# Designing a minibinder for an archaeal DtxR-family metal-dependent repressor

Target sequence: MPKFILQQVESSYLLELYRAHENQHTPTTGELAKAFAVKPASAVDVLNRLSEKKLVTKIGWGKFSLTPRGHAVALRVIHNHRILETFFHKELGLETDKACIEASRIDYAIGDEVVIRLCQRLNNPSTCIHGKEVKHPRCAQK

Starting binder: ESRIRRKLRRFARKQERARESGDLTLDEAEALFDEAEDLAEFVLNSPEATDEDKEIAFDLLADALYIYLEVEES

The predicted pose of the binder on its target:
């Protein structure tokens, strides 16, 4: 079993924190709860599980941020997500919202070899279907 | 070139040599990851670090994670 196994809900929170980081924002637990349509206690429970995995750290009242480890894990998952949604939209013809939903079902669990081959099939895109940067930490191994 | 950038470049070469060797043990890959993590924490807490320095440090840590996972699966 890989050391950094995530549940889907844990991955979703990491990605939300990563996307917020891209926008120079650290969301509150209330903002995360609203984003996922859950009670604040539910958001805190997920953040505590991520903290136990050393992927986030509490930085103030109702605020968590990615640790460097959490950032590295989030980078891997966001790369998988953005490659998958590009493939689903571009090659399979899914509408963008559907492509994102389907990518979210598997981005936390998909193997790196599969994503690398998908990335190559897509000619190593620099931006996703939403115009966000696609970083290629694995692809930098050229 | 700044002291921080030199540290980042030195680690990047160490990591690349380790990747190219093709014979890392799991313990060696974990040690490389831990070193990249310590470097990223150092850069993050350094007042002279630029945004580019931080981005490089996080990219190097992400690369170390990929190396670790690849060795773990082999």
């Amino acid at each position: 079993m890989p050391k950094f196994i995530l549940q889907q809900v844990e991955s979703s929170y990491l990605l939300e924190l990563y996307r917020a980081h891209e926008n120079q924002h650290t969301p509150t637990t209330g903002e995360l709860a609203k984003a996922f349509a859950v009670k604040p206690a539910s958001a805190v429970d997920v953040l505590n599980r991520l903290s136990e995995k050393k992927l986030v750290t509490k930085i103030g009242w109702g605020k968590f941020s990615l640790t460097p480890r959490g950032h590295a894990v989030a980078l891997r998952v966001i790369h998988n997500h953005r490659i998958l949604e590009t493939f689903f939209h571009k090659e399979l013809g899914l509408e963008t919202d559907k492509a994102c939903i389907e990518a979210s079902r598997i981005d936390y669990a998909i193997g790196d070899e599969v994503v690398i081959r998908l990335c190559q099939r897509l000619n190593n895109p620099s931006t996703c279907i939403h115009g966000k940067e696609v970083k290629h930490p694995r692809c930098a191994q050229k | 070139e700044s002291r921080i950038r030199r540290k980042l470049r030195r680690f990047a070469r160490k990591q690349e040599r380790a990747r190219e060797s093709g014979d890392l043990t799991l313990d060696e890959a974990e040690a490389l990851f831990d070193e990249a993590e310590d470097l990223a924490e150092f850069v993050l807490n350094s007042p002279e670090a630029t945004d580019e320095d931080k981005e490089i440090a996080f990219d190097l840590l992400a690369d170390a994670l990929y190396i670790y996972l690849e060795v773990e699966e082999s």

All structures and binding changes described here are computational predictions, not experimental observations.

## Design 1

K54→P/D63→E/E73→R alters the binder's third helix, where D63 grazes target P137 and R138 and the other two have no steady partner. The design ranks better and becomes the baseline. E63 only brushes P137, while P54 and R73 make no lasting contact. Elsewhere, binder E30 and F33 pick up target M1, and binder F33 and Y68 leave target F4. These shifts do not clearly explain the gain.

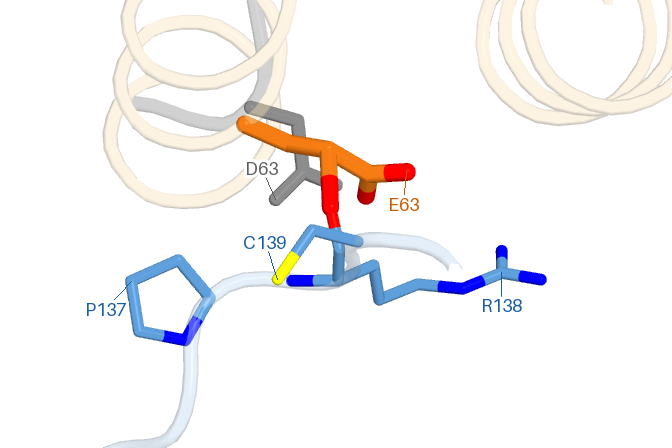
D63→E beside target P137, R138 and C139, with the old side chain gray, the new one orange and target residues blue. Each close-up shows one of several predicted models, with close polar atoms joined by dashes; the discussion ignores those that don't recur across predictions.

## Design 2

In R19→A/A40→V/E55→G/F58→H, binder R19 skims target R138 and A40 lies against P68. E55 hydrogen-bonds to target H21 and pairs with K135, and F58 covers P68 and H71. Predicted binding is reduced. H58 gains a hydrogen bond to H71 but leaves P68, V40 keeps P68, and A19 and G55 touch nothing. Losing E55's polar links and F58's nonpolar cover could both contribute.

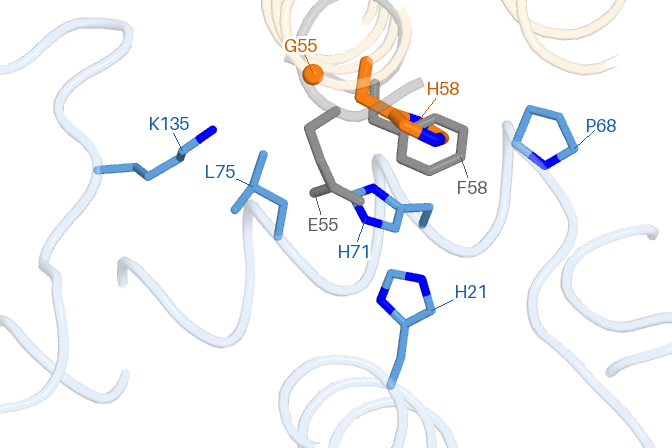
F58→H and E55→G with target H21, P68, H71 and K135.

## Design 3

E63→V replaces a glutamate that just reaches target P137. The modelled interface improves, and the valine is carried forward. It rests against P137, probably because a compact hydrocarbon side chain suits the nonpolar proline ring.

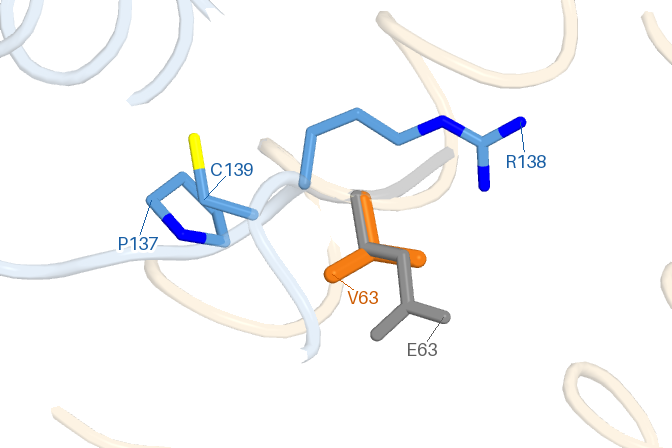
E63→V near target P137, R138 and C139.

## Design 4

D59→M/Y68→L changes two third-helix residues: D59 forms a salt bridge with target K135, and Y68 leans on target M1. The pair is expected to enhance affinity and joins the baseline. M59 lies along K135 and P137, while L68 stays on M1, whose backbone now hydrogen-bonds to binder E72 instead of E30. Methionine against a lysine stem and a proline may be worth more than an exposed ion pair, though neither mutation is tested alone.

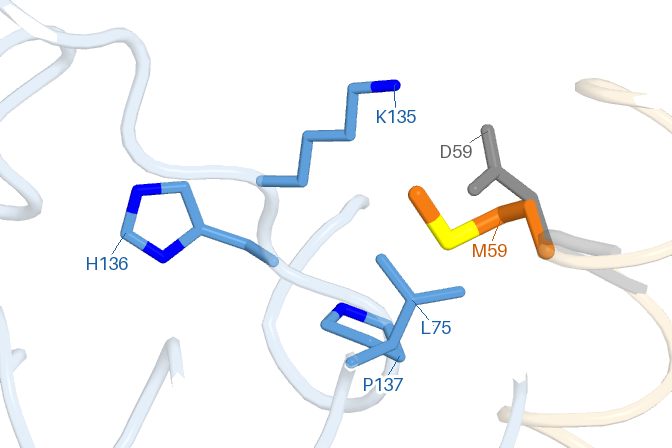
D59→M among target L75, K135, H136 and P137.

## Design 5

Of the positions in I4→V/L24→P/E55→D, only E55 engages the target, at H21 and K135. This combination ranks worse. D55 keeps the hydrogen bond to H21 but loses the salt bridge, plausibly because aspartate is one carbon shorter. V4 and P24 make no contact, though they could affect the binder's fold.

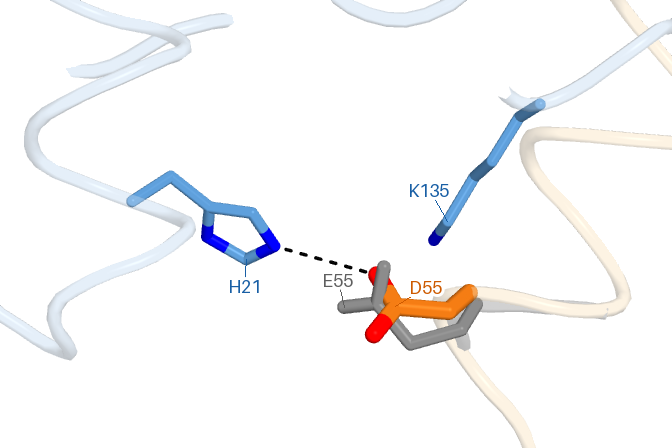
E55→D with target H21 and K135.

## Design 6

M59→D/V63→E/E70→D/R73→E runs along the third helix. M59 and V63 both touch target P137, E70 pairs with R138, and R73 sits near the like-charged R76. The calculation strongly disfavors the set. D59 regains the K135 salt bridge but leaves P137, which E63 only grazes. D70 keeps R138 while approaching the target's acidic D112, and E73 brushes M1. Lost packing and charge repulsion may both be responsible.

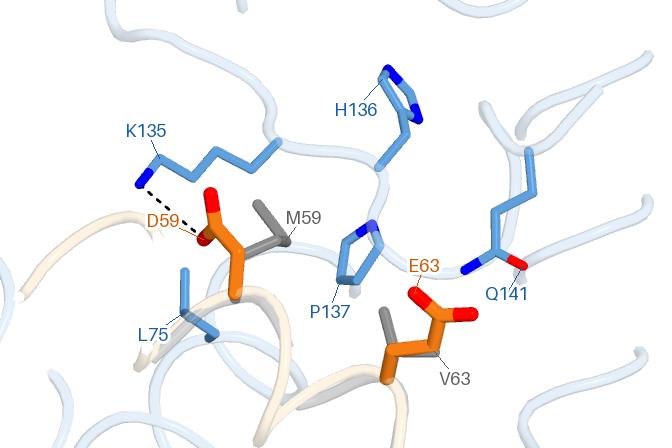
M59→D and V63→E near target L75, K135 and P137.

## Design 7

L44→R/R73→P replaces a second-helix leucine resting on target P68 and the arginine near target R76. The modelled interface deteriorates. R44 keeps P68 and adds a hydrogen bond to the target's L66 backbone, but binder E41 leaves P68 and E72 loses its hydrogen bond to M1. P73 has no partner and may disturb the end of the helix, since proline cannot donate a backbone hydrogen bond.

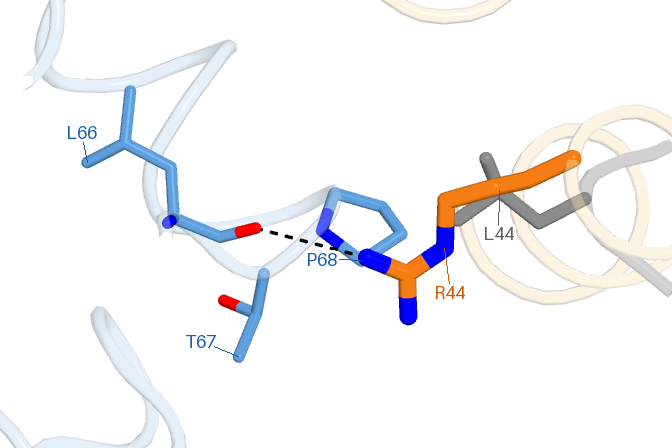
L44→R beside target L66, T67 and P68.

## Design 8

F11→M changes a first-helix residue with no steady target contact. Predicted binding is essentially unchanged, and the baseline keeps F11. Methionine also stays clear of the target, so the interface seems indifferent to this hydrophobic swap.

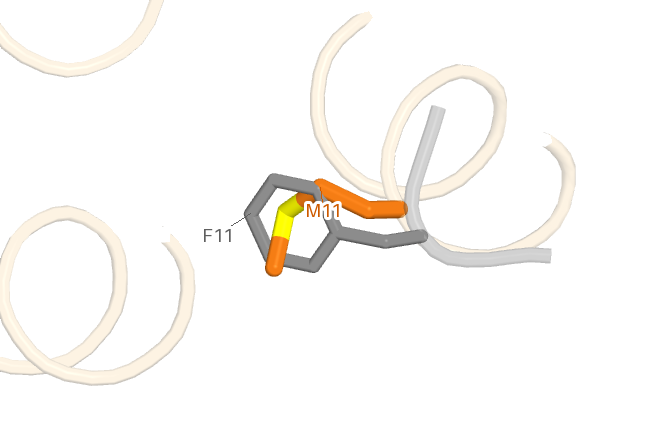
F11→M, with no target residue close enough to draw.

## Design 9

In E30→I/E55→Y/L65→Q/R73→Y, binder E30 grazes target M1, E55 holds H21 and K135, L65 sits against F4, A72 and V73, and R73 neighbors R76. The design ranks far worse. The model cannot place it reliably, so its contacts are unknown. A polar glutamine in L65's nonpolar site is a reasonable suspect, as is the loss of E55's charge.

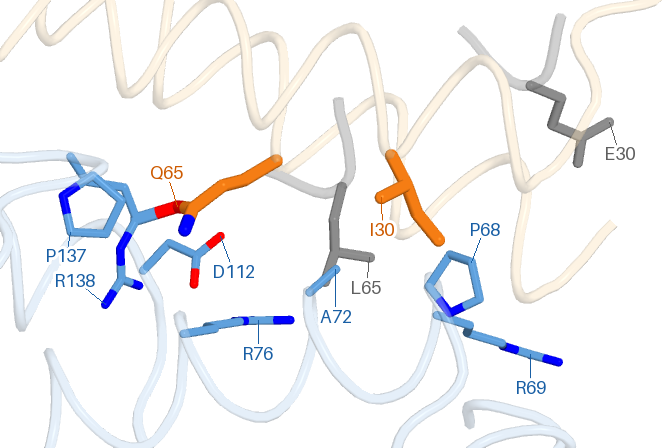
L65→Q and E30→I, shown with target P68, R69, A72 and R76.

## Design 10

S2→T/Q15→I/T25→S/V63→E combines three positions lacking target contacts with the valine on target P137. Predicted binding is improved, and all four mutations enter the baseline. E63 now packs against P137 too, binder R19 hydrogen-bonds to the P137 backbone, and M59 extends to target L75.

Since valine beat glutamate in design 3, the return of E63 need not be the cause. T2, I15 and S25 remain off the interface, but may adjust the helices so that either side chain can reach the proline.

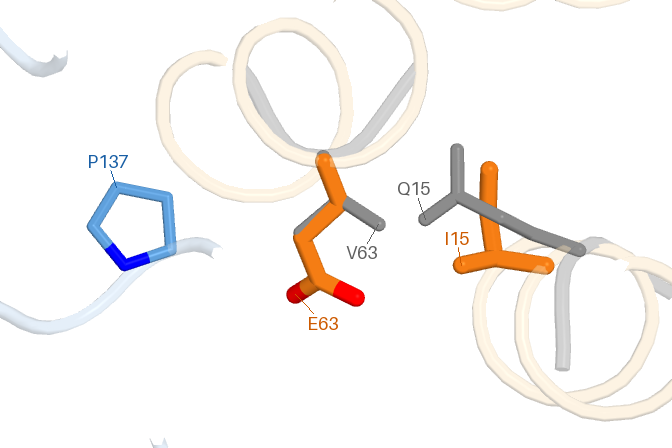
V63→E and Q15→I with target P137.

## Design 11

E16→R reverses a charge on the first helix, at a position without a target partner. The calculation shows no real preference, so E16 stays. R16 makes no contact either. Binder R19 loses its hydrogen bond to target P137, which suggests that this bond contributes little.

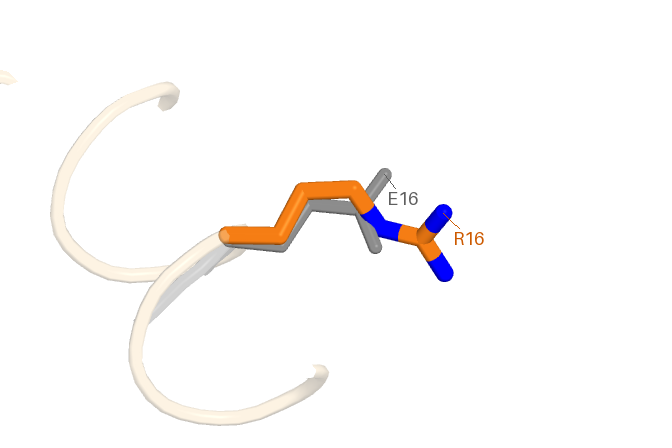
E16→R, with no target residue within drawing range.

## Design 12

E41→I replaces a second-helix glutamate lying against target P68. It ranks about the same and is not retained. Isoleucine only skims the proline, so its extra hydrophobicity apparently finds little to cover.

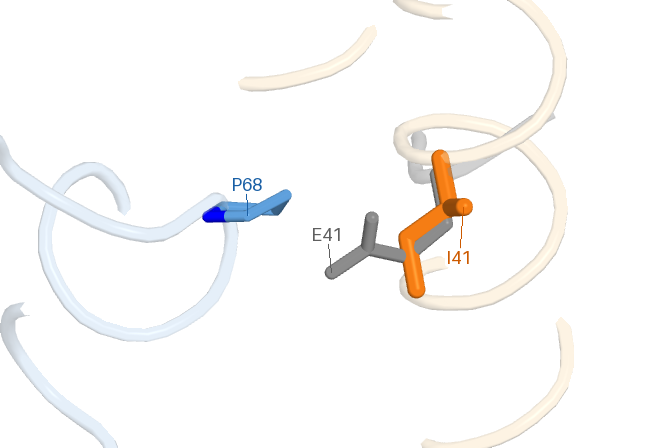
E41→I next to target P68.

## Design 13

F58→Y/A62→Y/E63→W/R73→K brings larger aromatics into the third helix. F58 covers target P68 and H71, A62 nestles against A72, L75 and P137, E63 touches P137, and R73 now pairs with D112. The set is expected to reduce affinity.

Y58 keeps its partners, while Y62 and W63 spread further and hydrogen-bond to the target backbone at K135 and H136, respectively. However, binder M59 leaves P137, E55 loses K135, and K73 only grazes D112. The bulky rings probably gain their contacts at their neighbors' expense.

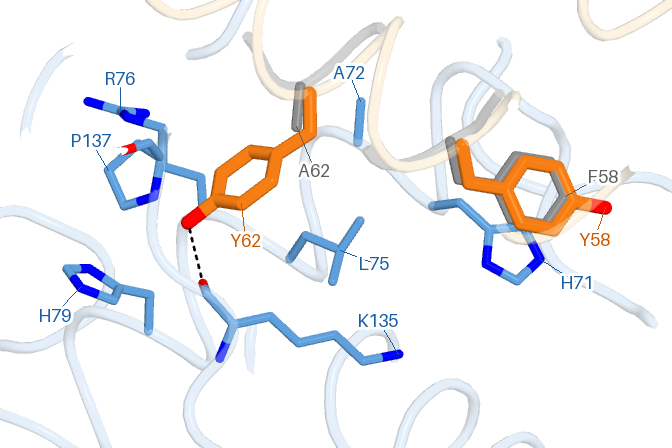
A62→Y and F58→Y with target H71, A72, L75, R76, K135 and P137.

## Design 14

E41→T revisits the glutamate beside target P68. The modelled interface holds level, and the baseline stands. Threonine makes only glancing contact, and binder R73's salt bridge to target D112 drops out at no evident cost. Position 41 looks permissive.

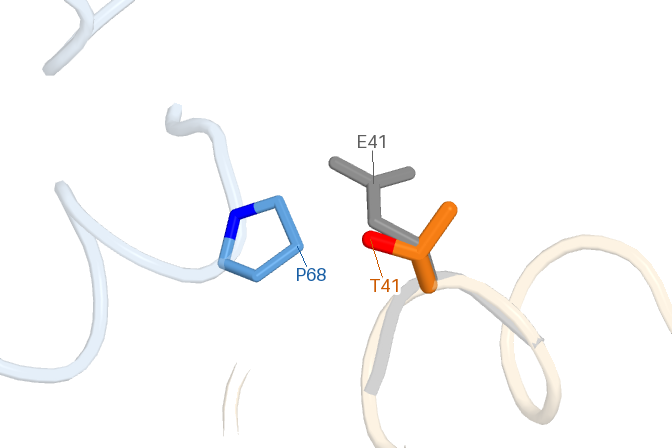
E41→T next to target P68.

## Design 15

In A40→S/M59→D/A62→D/E72→Q, binder A40 touches target P68, M59 spans L75, K135 and P137, A62 meets A72, L75 and P137, and E72 rests on M1. Predicted binding is sharply reduced, and no dependable pose emerges. The aspartates are the likeliest culprits, since burying carboxylates against a largely nonpolar surface strips their water with little compensation.

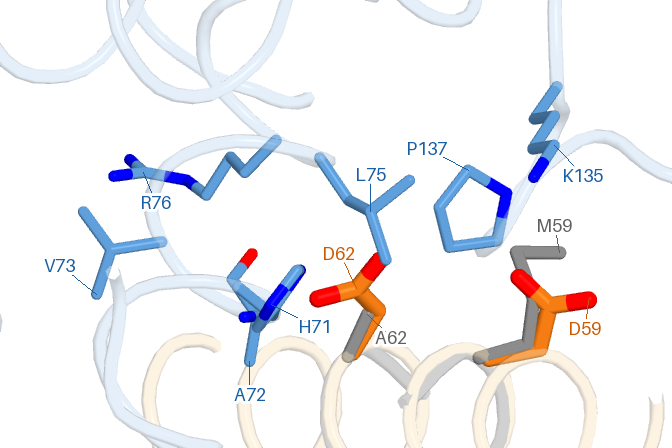
A62→D and M59→D, laid onto the baseline pose, near target A72, L75, K135 and P137.

## Design 16

F58→E exchanges the ring covering target P68 and H71 for an acid. This single mutation ranks far worse. E58 still touches H71 but leaves P68, as histidine did in design 2. Binder E55 also loses target H21, and M59 loses L75. The phenyl ring appears both to bury nonpolar surface and to seat its neighbors.

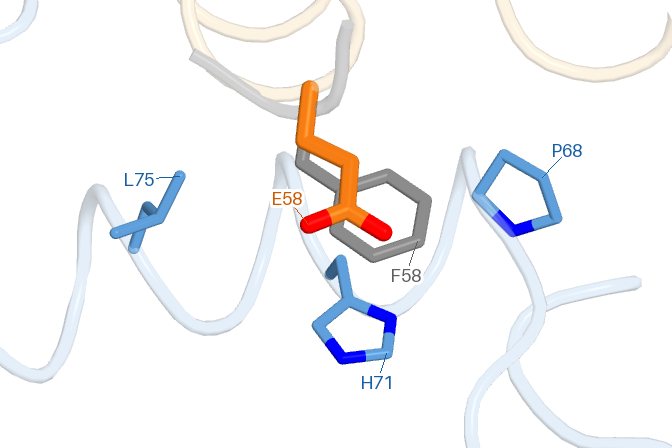
F58→E with target P68, H71 and L75.

## Design 17

A62→L enlarges the small residue facing target A72, L75 and P137. The modelled interface deteriorates markedly. Leucine keeps those partners and adds R76, but binder L65 loses target A72, E37 no longer packs against R69, and R73 loses its salt bridge to D112. It probably wedges the surfaces apart. The tyrosine-containing design 13 suffered less, so shape or accompanying mutations may matter as well as size.

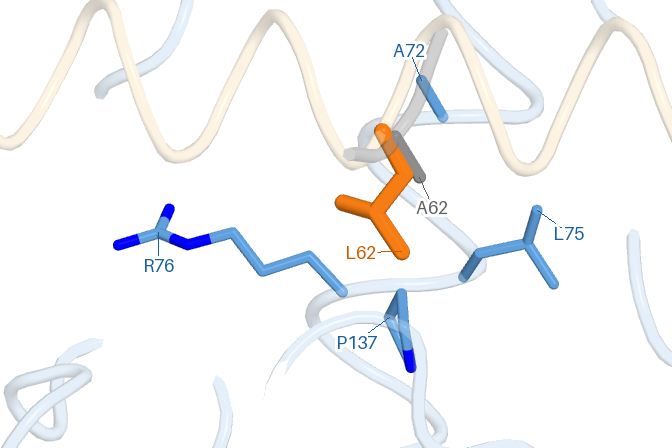
A62→L among target A72, L75, R76 and P137.

## Design 18

L61→I swaps isomers at a third-helix position touching target P68 and A72. The calculation disfavors it. Both contacts persist, and only binder R19's hydrogen bond disappears, which was harmless in design 11. The contacts therefore leave the result unexplained, although a β-branched side chain may fit the helix or the site less comfortably.

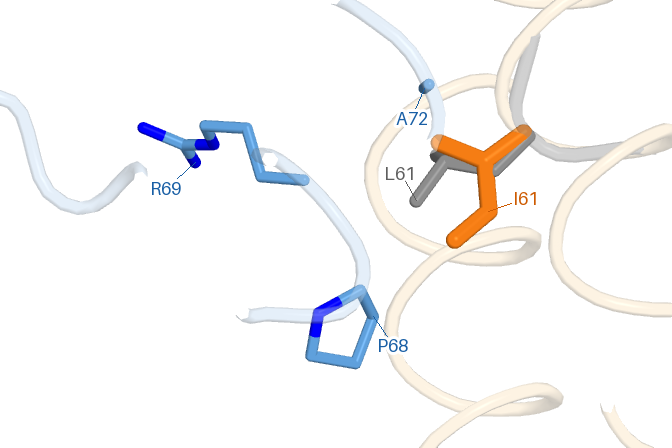
L61→I beside target P68, R69 and A72.

## Design 19

In R19→K/E55→S/L61→K/L69→F, binder R19 bonds to the target's P137 backbone, E55 holds H21 and K135, L61 touches P68 and A72, and L69 lies along R76. Affinity is expected to fall steeply, and the model finds no trustworthy arrangement of the complex. A lysine charge in L61's nonpolar site could be costly, but the other mutations may share the blame.

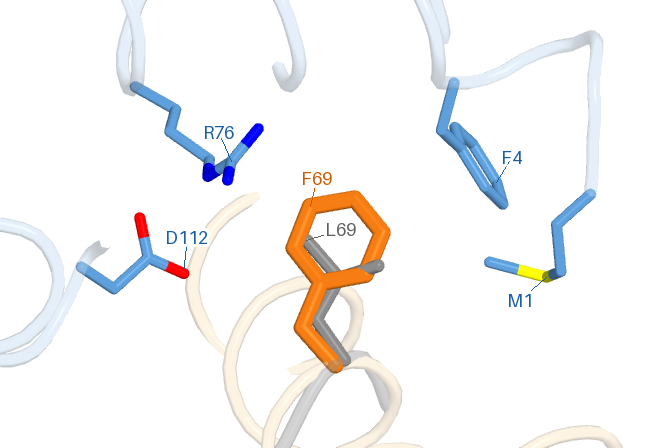
L69→F, laid onto the baseline pose, with target M1, F4, R76 and D112.

## What this target wants from a binder

Design 10 is the best overall, ranking far above the start with a confidently predicted interface. Its net mutations are S2→T/Q15→I/T25→S/K54→P/D59→M/D63→E/Y68→L/E73→R.

Final binder: ETRIRRKLRRFARKIERARESGDLSLDEAEALFDEAEDLAEFVLNSPEATDEDPEIAFMLLAEALYILLEVERS

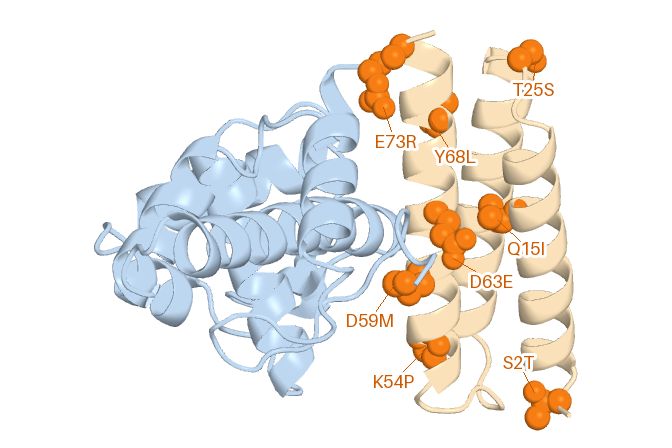
The final complex, with the target pale blue, the binder pale orange and side chains that differ from the start as orange spheres.

The predictions favor a closely fitted, nonpolar face on the binder's third helix. Single mutations give the firmest evidence: phenylalanine is preferred at 58 over target P68 and H71, leucine at 61 against P68 and A72, and a small alanine at 62 against A72, L75 and P137. Combined mutations also point to methionine at 59 along L75, K135 and P137, and leucine at 65 against F4, A72 and V73. Position 63 can cover P137 with valine or glutamate, depending on the rest of the binder.

Around this core, the favored designs keep glutamate at 55, long enough to reach both target H21 and K135, and at 70, paired with R138. Binder F33 and E37 meet target R69, and Y66 spans R76, D112, P137 and R138, though these three are never varied. Binder positions 11, 16 and 41 tolerate the substitutions tried.

The calculations argue against charged or polar residues in the nonpolar core, added bulk at 62, and shortening or removing the acid at 55. Extra contacts or hydrogen bonds are not enough to improve predicted binding when they come at the expense of the existing fit.